# Mutational analysis of a nanobody designed against an HPF/RaiA family protein

The target is an HPF/RaiA family ribosome-associated protein from a Candidatus Woesearchaeota archaeon.

Target sequence: MNEIQYSGISDLNEEERDTLNEISSKSYEKIKNLLKKDDTTVSVHIKTYRQKGEKKKYSVTVKALAPATSIFRSGTTNWIFANALNDAFDRVQNEIKNHFKM

Starting nanobody, numbered sequentially along the chain: QVQLQESGGGLVQAGGSLRLSCAASGQFFRDNDTGWFRQAPGKEREFVALIFADDGLQYYADSVQGRFTISRDNAETTVYLQMNSLKPEDTAVYYCAAAEFVYSVTTGRFDYWGQGTQVTVSS

The predicted pose of the binder on its target:
Amino acid sequence: MNEIQYSGISDLNEEERDTLNEISSKSYEKIKNLLKKDDTTVSVHIKTYRQKGEKKKYSVTVKALAPATSIFRSGTTNWIFANALNDAFDRVQNEIKNHFKM
Amino acid sequence: QVQLQESGGGLVQAGGSLRLSCAASGQFFRDNDTGWFRQAPGKEREFVALIFADDGLQYYADSVQGRFTISRDNAETTVYLQMNSLKPEDTAVYYCAAAEFVYSVTTGRFDYWGQGTQVTVSS
Repeated sequence: MNEIQYSGISDLNEEERDTLNEISSKSYEKIKNLLKKDDTTVSVHIKTYRQKGEKKKYSVTVKALAPATSIFRSGTTNWIFANALNDAFDRVQNEIKNHFKM
Repeated sequence: QVQLQESGGGLVQAGGSLRLSCAASGQFFRDNDTGWFRQAPGKEREFVALIFADDGLQYYADSVQGRFTISRDNAETTVYLQMNSLKPEDTAVYYCAAAEFVYSVTTGRFDYWGQGTQVTVSS
């Protein structure tokens, strides 16, 4: 059960869900390697906003939870889902690198 | 702007259970990550449990994992700490704490604190 947990995905279409799984799986492996912990948990929480003009905007929160008290966390917003998701993961990876002075 | 009040502390025998409540006031509580800390006499205040505001994910100290459960009520005005299989080592003053967007579980990261409630576990 040391895997990726998703929430807030009900408004994502099939293509967006495929994008979510692909990007998150690659990023999870990078995060696990940076933390050097097999029991790392990654959580991806998505909010989808439909305002004037009916364009979807995405808010993505990524958390990486290592054993003990390590929490690494980001939040991003973008009109392009893949961009919000990649940026959120990149920020978490950078936080981990900074924490361990990599 | 956020005020926190703990309740539910008391004396309980080892192996027993106790449920702590943290009642909050103010508009920002729904947006705050909320956690529990504890402090035994002569020791530093230590992290116990955290529930994240955005997705309800829970995070626990190793010493309480599997015995304690943090949860929120549906109105998101009260946070609970269910403590099972209590040990004398759990004896401490328990504090509710809240902050926006928690990055770490250090005491300095949390902006709002309750007054504390005493939990005593007898052997």

All structures and effects on binding reported here are computed rather than measured.

(1) The first design combines Asp55→Thr and Tyr59→Asp in the binder's CDR2, and is predicted to underperform the starting nanobody by a wide margin. Originally, Asp55 forms a salt bridge with target Lys63, hydrogen-bonds to Ser43 and rests against His45, while Tyr59 covers target Leu65 and Ile71 and hydrogen-bonds to the backbone of Ala66, Ala68 and Thr69. The variant cannot be placed reliably on the target. Either losing a charge pair or bringing a carboxylate to a hydrophobic patch could be responsible.

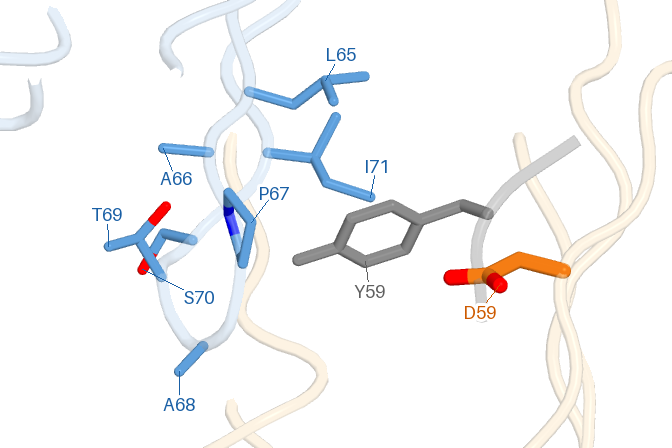
Tyr59→Asp, with the old side chain in gray, the new one in orange and target residues Leu65 to Ile71 in blue. In every panel, a dashed line is a polar contact in that particular model; only those that persist from model to model count as bonds in the text.

(2) In the calculations, Tyr103→Thr in CDR3 appears to boost binding greatly, and this becomes the best design so far. Tyrosine lies against target Arg73, whereas threonine only grazes Arg73 and Ile71. Binder Phe101 gains contact with target Thr61, although binder Asp54 loses a backbone hydrogen bond to target His45 and binder Asp55 no longer rests on that histidine. The smaller side chain may give Phe101 room to settle against the target's strands.

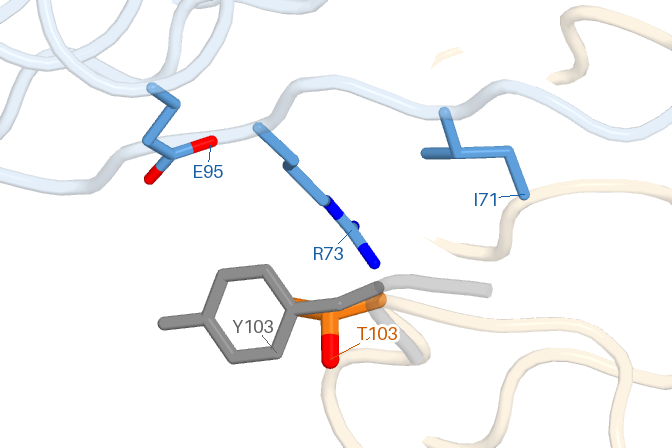
Tyr103→Thr with target Ile71, Arg73 and Glu95.

(3) Following Leu57→Trp in CDR2, predicted binding is reduced, and leucine is retained. Leucine touches target Thr41 and Leu65, while tryptophan touches Leu65 and Lys63. Binder Asp54 gains a hydrogen bond to target Thr61 but loses its salt bridge with Lys63, suggesting that the bulky indole disturbs the neighbouring polar contacts.

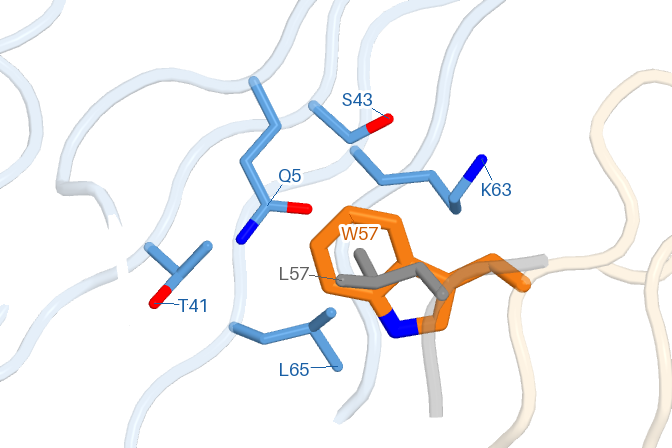
Leu57→Trp with target Gln5, Thr41, Ser43, Lys63 and Leu65.

(4) With Phe101→Leu in CDR3, the nanobody is expected to bind much less tightly than the best design so far. The phenyl ring spans target Thr61, Arg73 and Ser74, but leucine scarcely reaches Arg73. Gains elsewhere, including a backbone hydrogen bond between binder Thr103 and target Ile71, do not compensate. Hydrophobicity alone seems insufficient here, perhaps because a flat ring can both lie along the arginine and reach its neighbours.

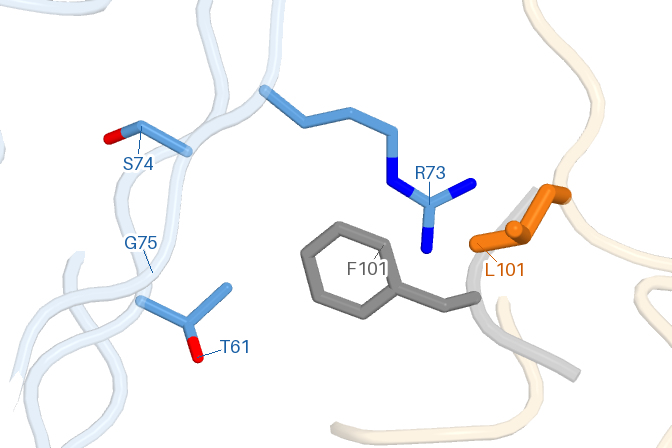
Phe101→Leu with target Thr61, Arg73, Ser74 and Gly75.

(5) Relative to the best design so far, the Tyr59→Pro variant is predicted to bind worse. Tyrosine lies over target Leu65, Thr69 and Ile71 and hydrogen-bonds to the backbone of Thr69 and Ser70. Proline, with neither the reach nor the hydroxyl, makes no lasting contact. A new contact between binder Phe47 and target Thr69 apparently does not replace what is lost.

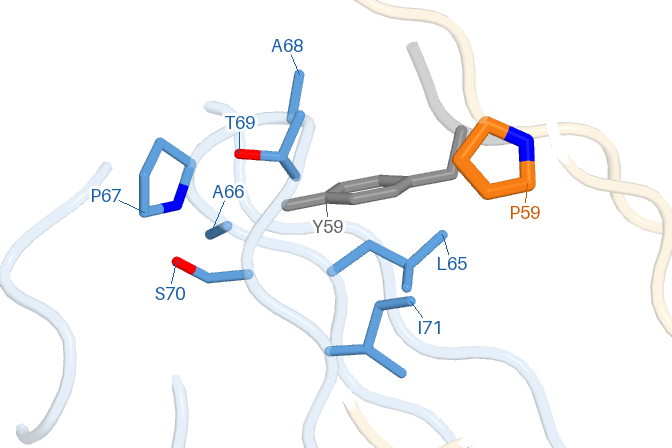
Tyr59→Pro with the target segment from Leu65 to Ile71.

(6) Modelling suggests that, with Gln58→Thr in CDR2 and Val105→Leu in CDR3, the binder gains affinity, and both mutations join Thr103 in the best design so far. Binder residue 58 only brushes target Leu65 in either form. Valine at 105 makes marginal contact with target Thr69 and Ile71, whereas the longer leucine sits against Ile71. Better hydrophobic packing is a plausible cause, but neither mutation is assessed alone.

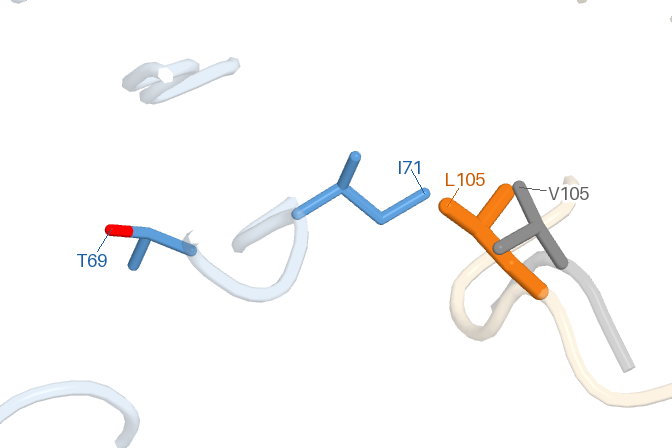
Val105→Leu with target Thr69 and Ile71.

(7) A design carrying Phe101→Met and Thr103→Lys is predicted to fall far short of the best design so far. Methionine keeps only a glancing contact with target Arg73 and gives up Thr61 and Ser74. Lysine, like the threonine it replaces, stays peripheral, just reaching target Ser70 and Ile71. Loss of the ring is a likely cost, although a positive charge in the vicinity of target Arg73 may also contribute.

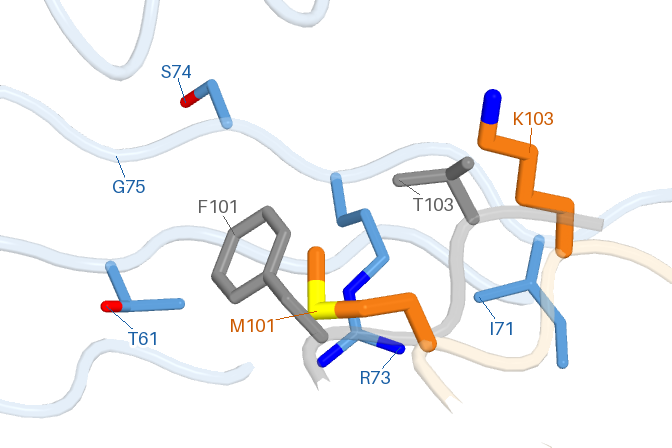
Phe101→Met and Thr103→Lys with target Thr61, Ile71, Arg73, Ser74 and Gly75.

(8) In the model, Phe101→Arg appears to compromise binding severely. The new arginine still contacts target Arg73, but it brings two positive charges together and leaves target Thr61 and Ser74. CDR2 contacts also shift: binder Asp55 loses its hydrogen bond to target Ser43, and binder Leu57 moves from target Leu65 to Ser43. Repulsion probably adds to the cost of removing the ring.

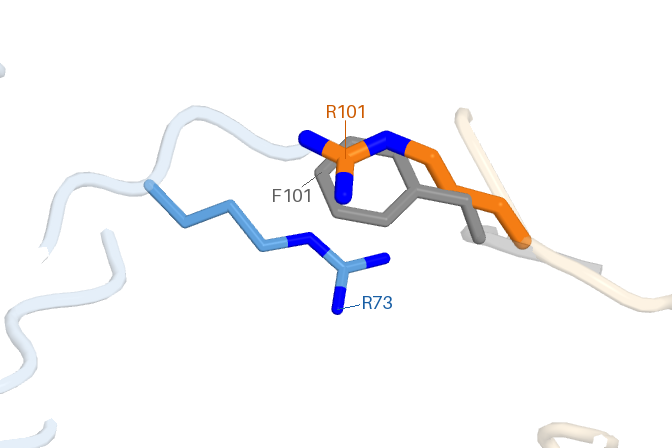
Phe101→Arg beside target Arg73, with the old binder laid onto the new pose.

(9) After Phe52→Gln in CDR2, computed binding is greatly reduced. Phenylalanine occupies a central position, touching target Lys63, Leu65, Ile71 and Arg73. No dependable arrangement of the complex emerges for the variant, so its contacts are unknown. A flexible polar amide is presumably a poor match for a surface formed by two hydrophobic side chains and the aliphatic stems of two basic ones.

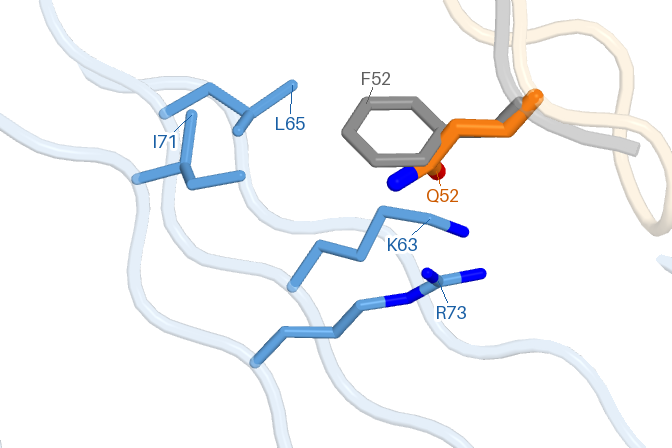
Phe52→Gln with target Lys63, Leu65, Ile71 and Arg73, the variant laid onto the earlier design's pose.

(10) Following Asp55→His, the nanobody is expected to bind far less tightly. Aspartate pairs with target Lys63, hydrogen-bonds to Ser43 and touches His45, whereas the histidine variant has no well-defined placement. A larger, mostly neutral imidazole cannot reproduce the salt bridge, which suggests that this site depends on a compact, negatively charged group.

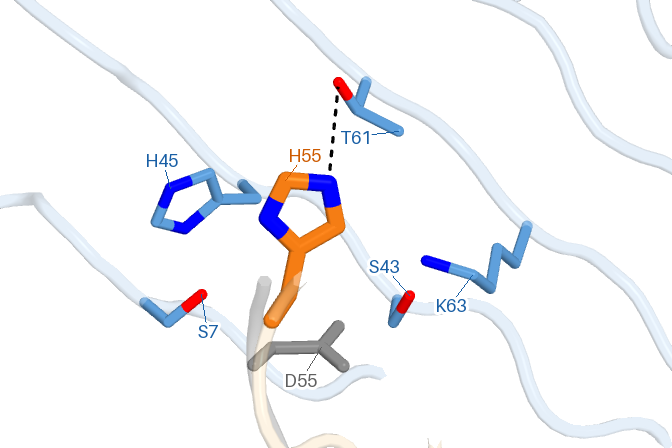
Asp55→His with target Ser7, Ser43, His45, Thr61 and Lys63.

(11) Phe101→Leu, now made alongside binder Thr58 and Leu105, is predicted to bind far worse than the best design so far. This time leucine does lie against target Arg73, but it still misses Thr61 and Ser74. Among other shifts, binder Leu57 leaves target Leu65, and binder Tyr59 loses its hydrogen bond to the backbone of target Ala66. Contact with the arginine alone therefore seems inadequate at position 101.

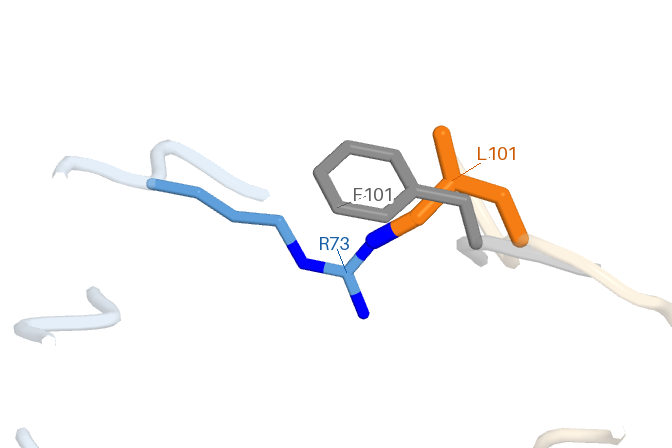
Phe101→Leu beside target Arg73, with the old binder laid onto the new pose.

(12) Modelling suggests that, upon Val102→Gly in CDR3, the binder loses much of its affinity. Valine hydrogen-bonds to target Arg73 through its backbone, which glycine could in principle also do, so that contact does not explain the result. The variant's position on the target is uncertain. One possibility is that the branched valine restrains the loop, while glycine leaves it too flexible.

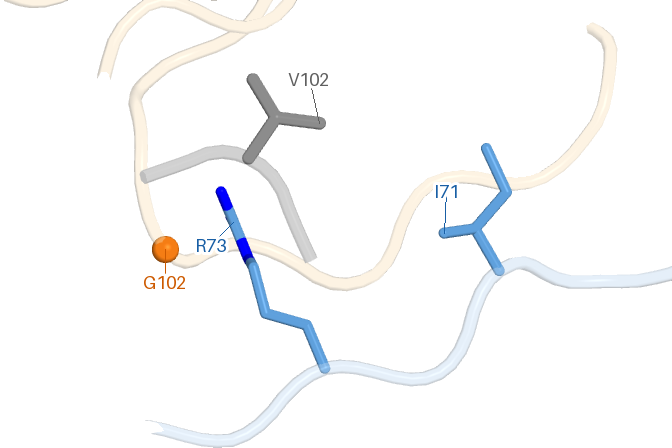
Val102→Gly with target Ile71 and Arg73.

(13) With Tyr59→Glu and Ser104→Gly together, the binder is predicted to underperform the best design so far by a large margin. Glutamate only skims target Leu65, losing tyrosine's contact with Ile71 and its hydrogen bonds to the backbone of Ala66 and Thr69. Binder Phe52 also parts from target Leu65. Binder residue 104 hardly meets target Ile71 in either form. The lost tyrosine contacts offer the more visible explanation, but glycine may also loosen CDR3.

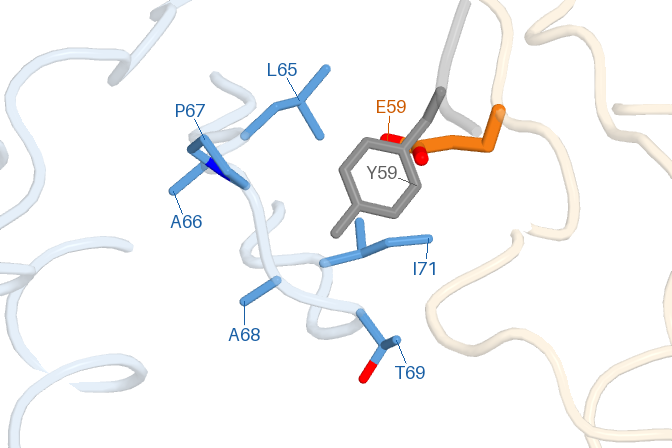
Tyr59→Glu with target Leu65 to Thr69 and Ile71.

(14) According to the calculations, Leu105→Tyr appears to weaken binding. Both side chains rest on target Ile71, but with tyrosine present, binder Phe52 loses contact with target Leu65. The larger, more polar residue finds no additional partner and may disturb the adjacent hydrophobic packing.

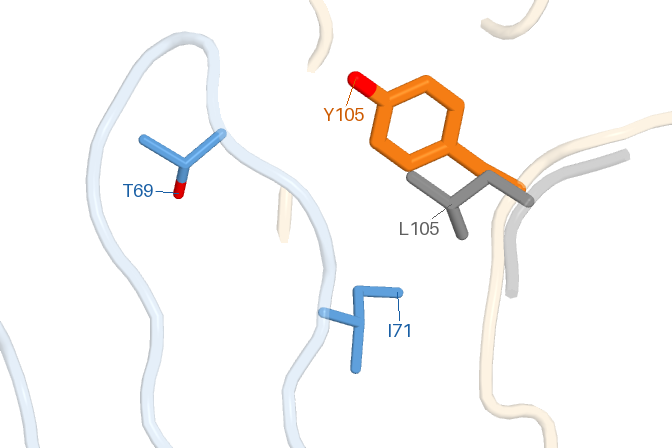
Leu105→Tyr with target Thr69 and Ile71.

(15) Following Asp55→Tyr, predicted binding is sharply reduced. The mutation removes the carboxylate that engages target Lys63 and Ser43 beside His45, and the model yields no trustworthy complex. Threonine, histidine and tyrosine differ widely in size at this position but all lack the negative charge, so that charge is plausibly what matters.

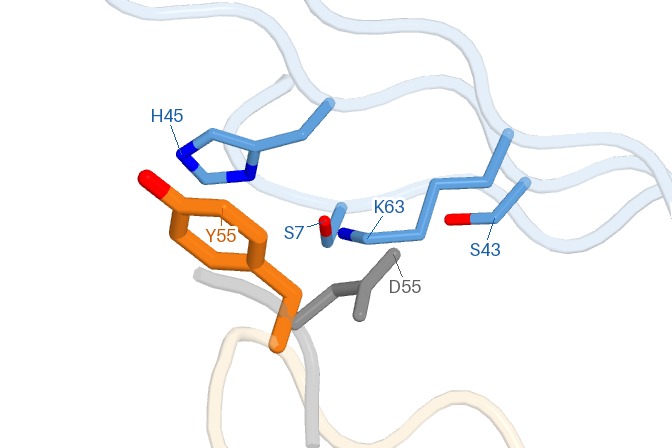
Asp55→Tyr with target Ser7, Ser43, His45 and Lys63.

(16) With Phe101→Thr and Thr103→Val, the nanobody is expected to bind much less tightly. Threonine at 101 makes only faint contact with target Arg73, while Val103 forms a backbone hydrogen bond with target Ile71. Binder Asp54 loses its salt bridge with target Arg73, and binder Leu57 slips from target Leu65 to Ser43. The result resembles those of the other Phe101 replacements, although the two mutations' effects cannot be separated.

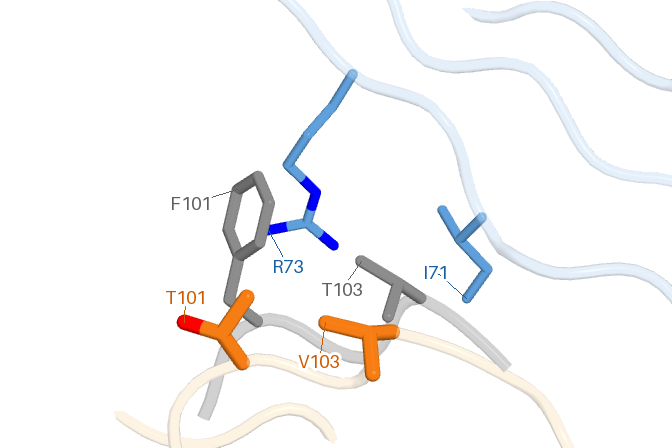
Phe101→Thr and Thr103→Val with target Ile71 and Arg73, the old binder laid onto the new pose.

(17) Relative to the best design so far, Phe110→Tyr in CDR3 is predicted to improve binding, and it is carried forward. Neither residue makes persistent contact with the target. Elsewhere, binder Tyr59 gains packing against target Ala66 and Ser70 while losing a hydrogen bond to the backbone of Thr69. The added hydroxyl may act indirectly through the binder's own conformation, but the contacts do not show how.

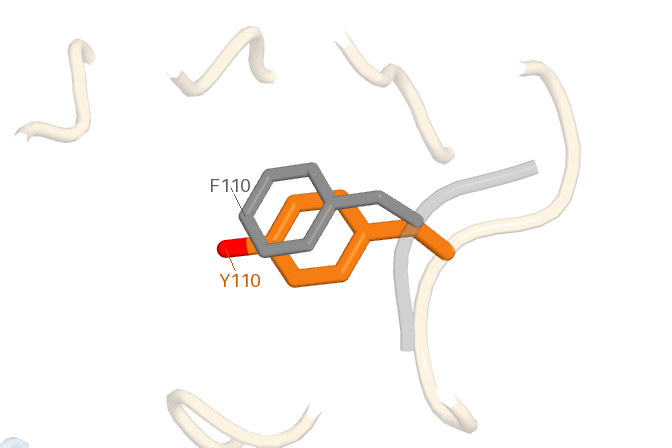
Phe110→Tyr, with no target residue close enough to be drawn.

(18) Modelling suggests that, upon Leu57→Trp in the design now carrying Tyr110, the binder suffers a large loss of affinity. Leucine touches only target Leu65, whereas tryptophan also reaches Thr41, Ser43 and Lys63 and hydrogen-bonds to Gln5. However, binder Phe52 loses target Leu65, binder Asp54 loses target His45, and binder Asp55 loses its hydrogen bond to target Ser43. As in design 3, the indole seems to make its contacts at the expense of its neighbours.

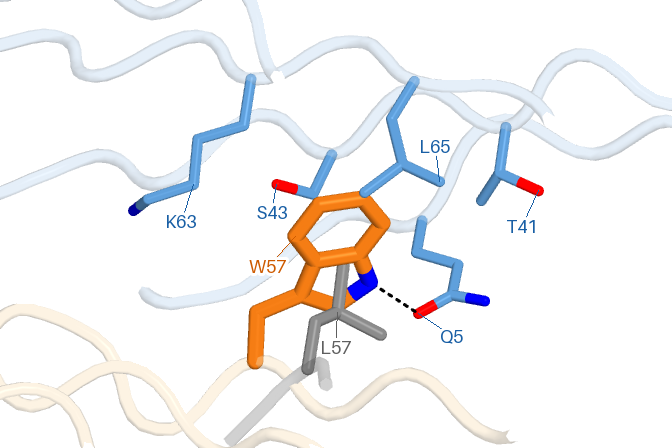
Leu57→Trp with target Gln5, Thr41, Ser43, Lys63 and Leu65.

(19) A design combining Tyr59→Trp and Leu105→Phe is predicted to perform far below the best design so far. Tryptophan keeps target Leu65 and Ala66 and adds Thr41, but loses contact with Ser70 and Ile71 and both hydrogen bonds to the target backbone. Phenylalanine at 105 touches target Ile71, as leucine does. Binder Leu57 and Asp62 lose target Leu65 and Ala68, respectively. Aromatic bulk may be no substitute for tyrosine's hydroxyl, though either mutation could contribute.

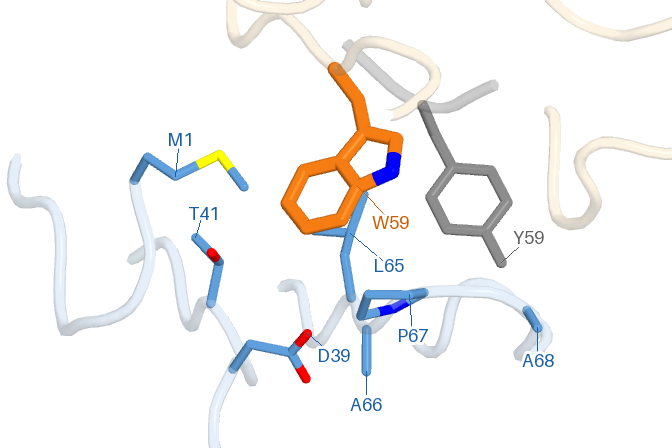
Tyr59→Trp with target Met1, Asp39, Thr41 and Leu65 to Ala68.

The best design overall is design 17, which carries Gln58→Thr, Tyr103→Thr, Val105→Leu and Phe110→Tyr. It is predicted to bind far better than the starting nanobody, and its interface is modelled with confidence.

Final sequence: QVQLQESGGGLVQAGGSLRLSCAASGQFFRDNDTGWFRQAPGKEREFVALIFADDGLTYYADSVQGRFTISRDNAETTVYLQMNSLKPEDTAVYYCAAAEFVTSLTTGRYDYWGQGTQVTVSS

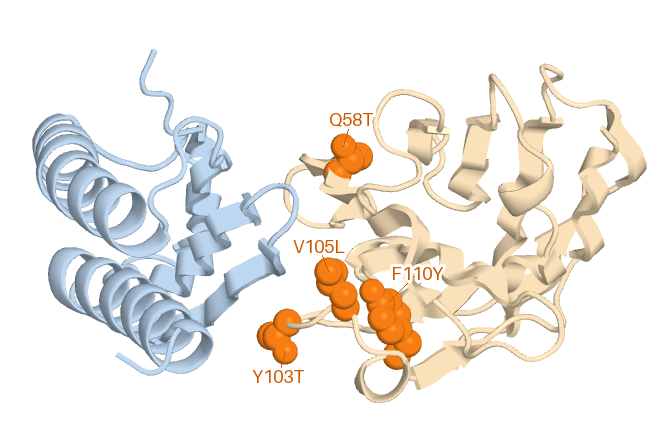
The final complex, with the target in pale blue, the binder in pale orange and the side chains that differ from the start as orange spheres.

The predictions favor a binder that complements two adjoining features of the target: the basic pair Lys63 and Arg73, and the hydrophobic pair Leu65 and Ile71. Binder aspartates meet the first, with Asp33 pairing with Arg73, Asp55 with Lys63, and Asp54 with both, although only Asp55 is probed by mutation. Binder Phe52 bridges the two features, and binder Phe101 spreads across target Thr61, Arg73, Ser74 and Gly75. Binder Tyr59 combines a ring over the hydrophobic pair with hydrogen bonds to the backbone of target Ala66 and Ser70.

Around this core, the predictions favor moderately sized binder residues: leucine at 57 and 105 for hydrophobic contact, valine at 102, where the backbone bonds to target Arg73, and threonine rather than tyrosine at 103. Tyrosine is preferred to phenylalanine at 110, away from the interface. The predictions disfavor removing the charge at 55, replacing the aromatic residues at 52, 59 or 101, introducing glycine at 102, and placing bulky aromatics at 57 or 105, even where the larger side chain touches more of the target.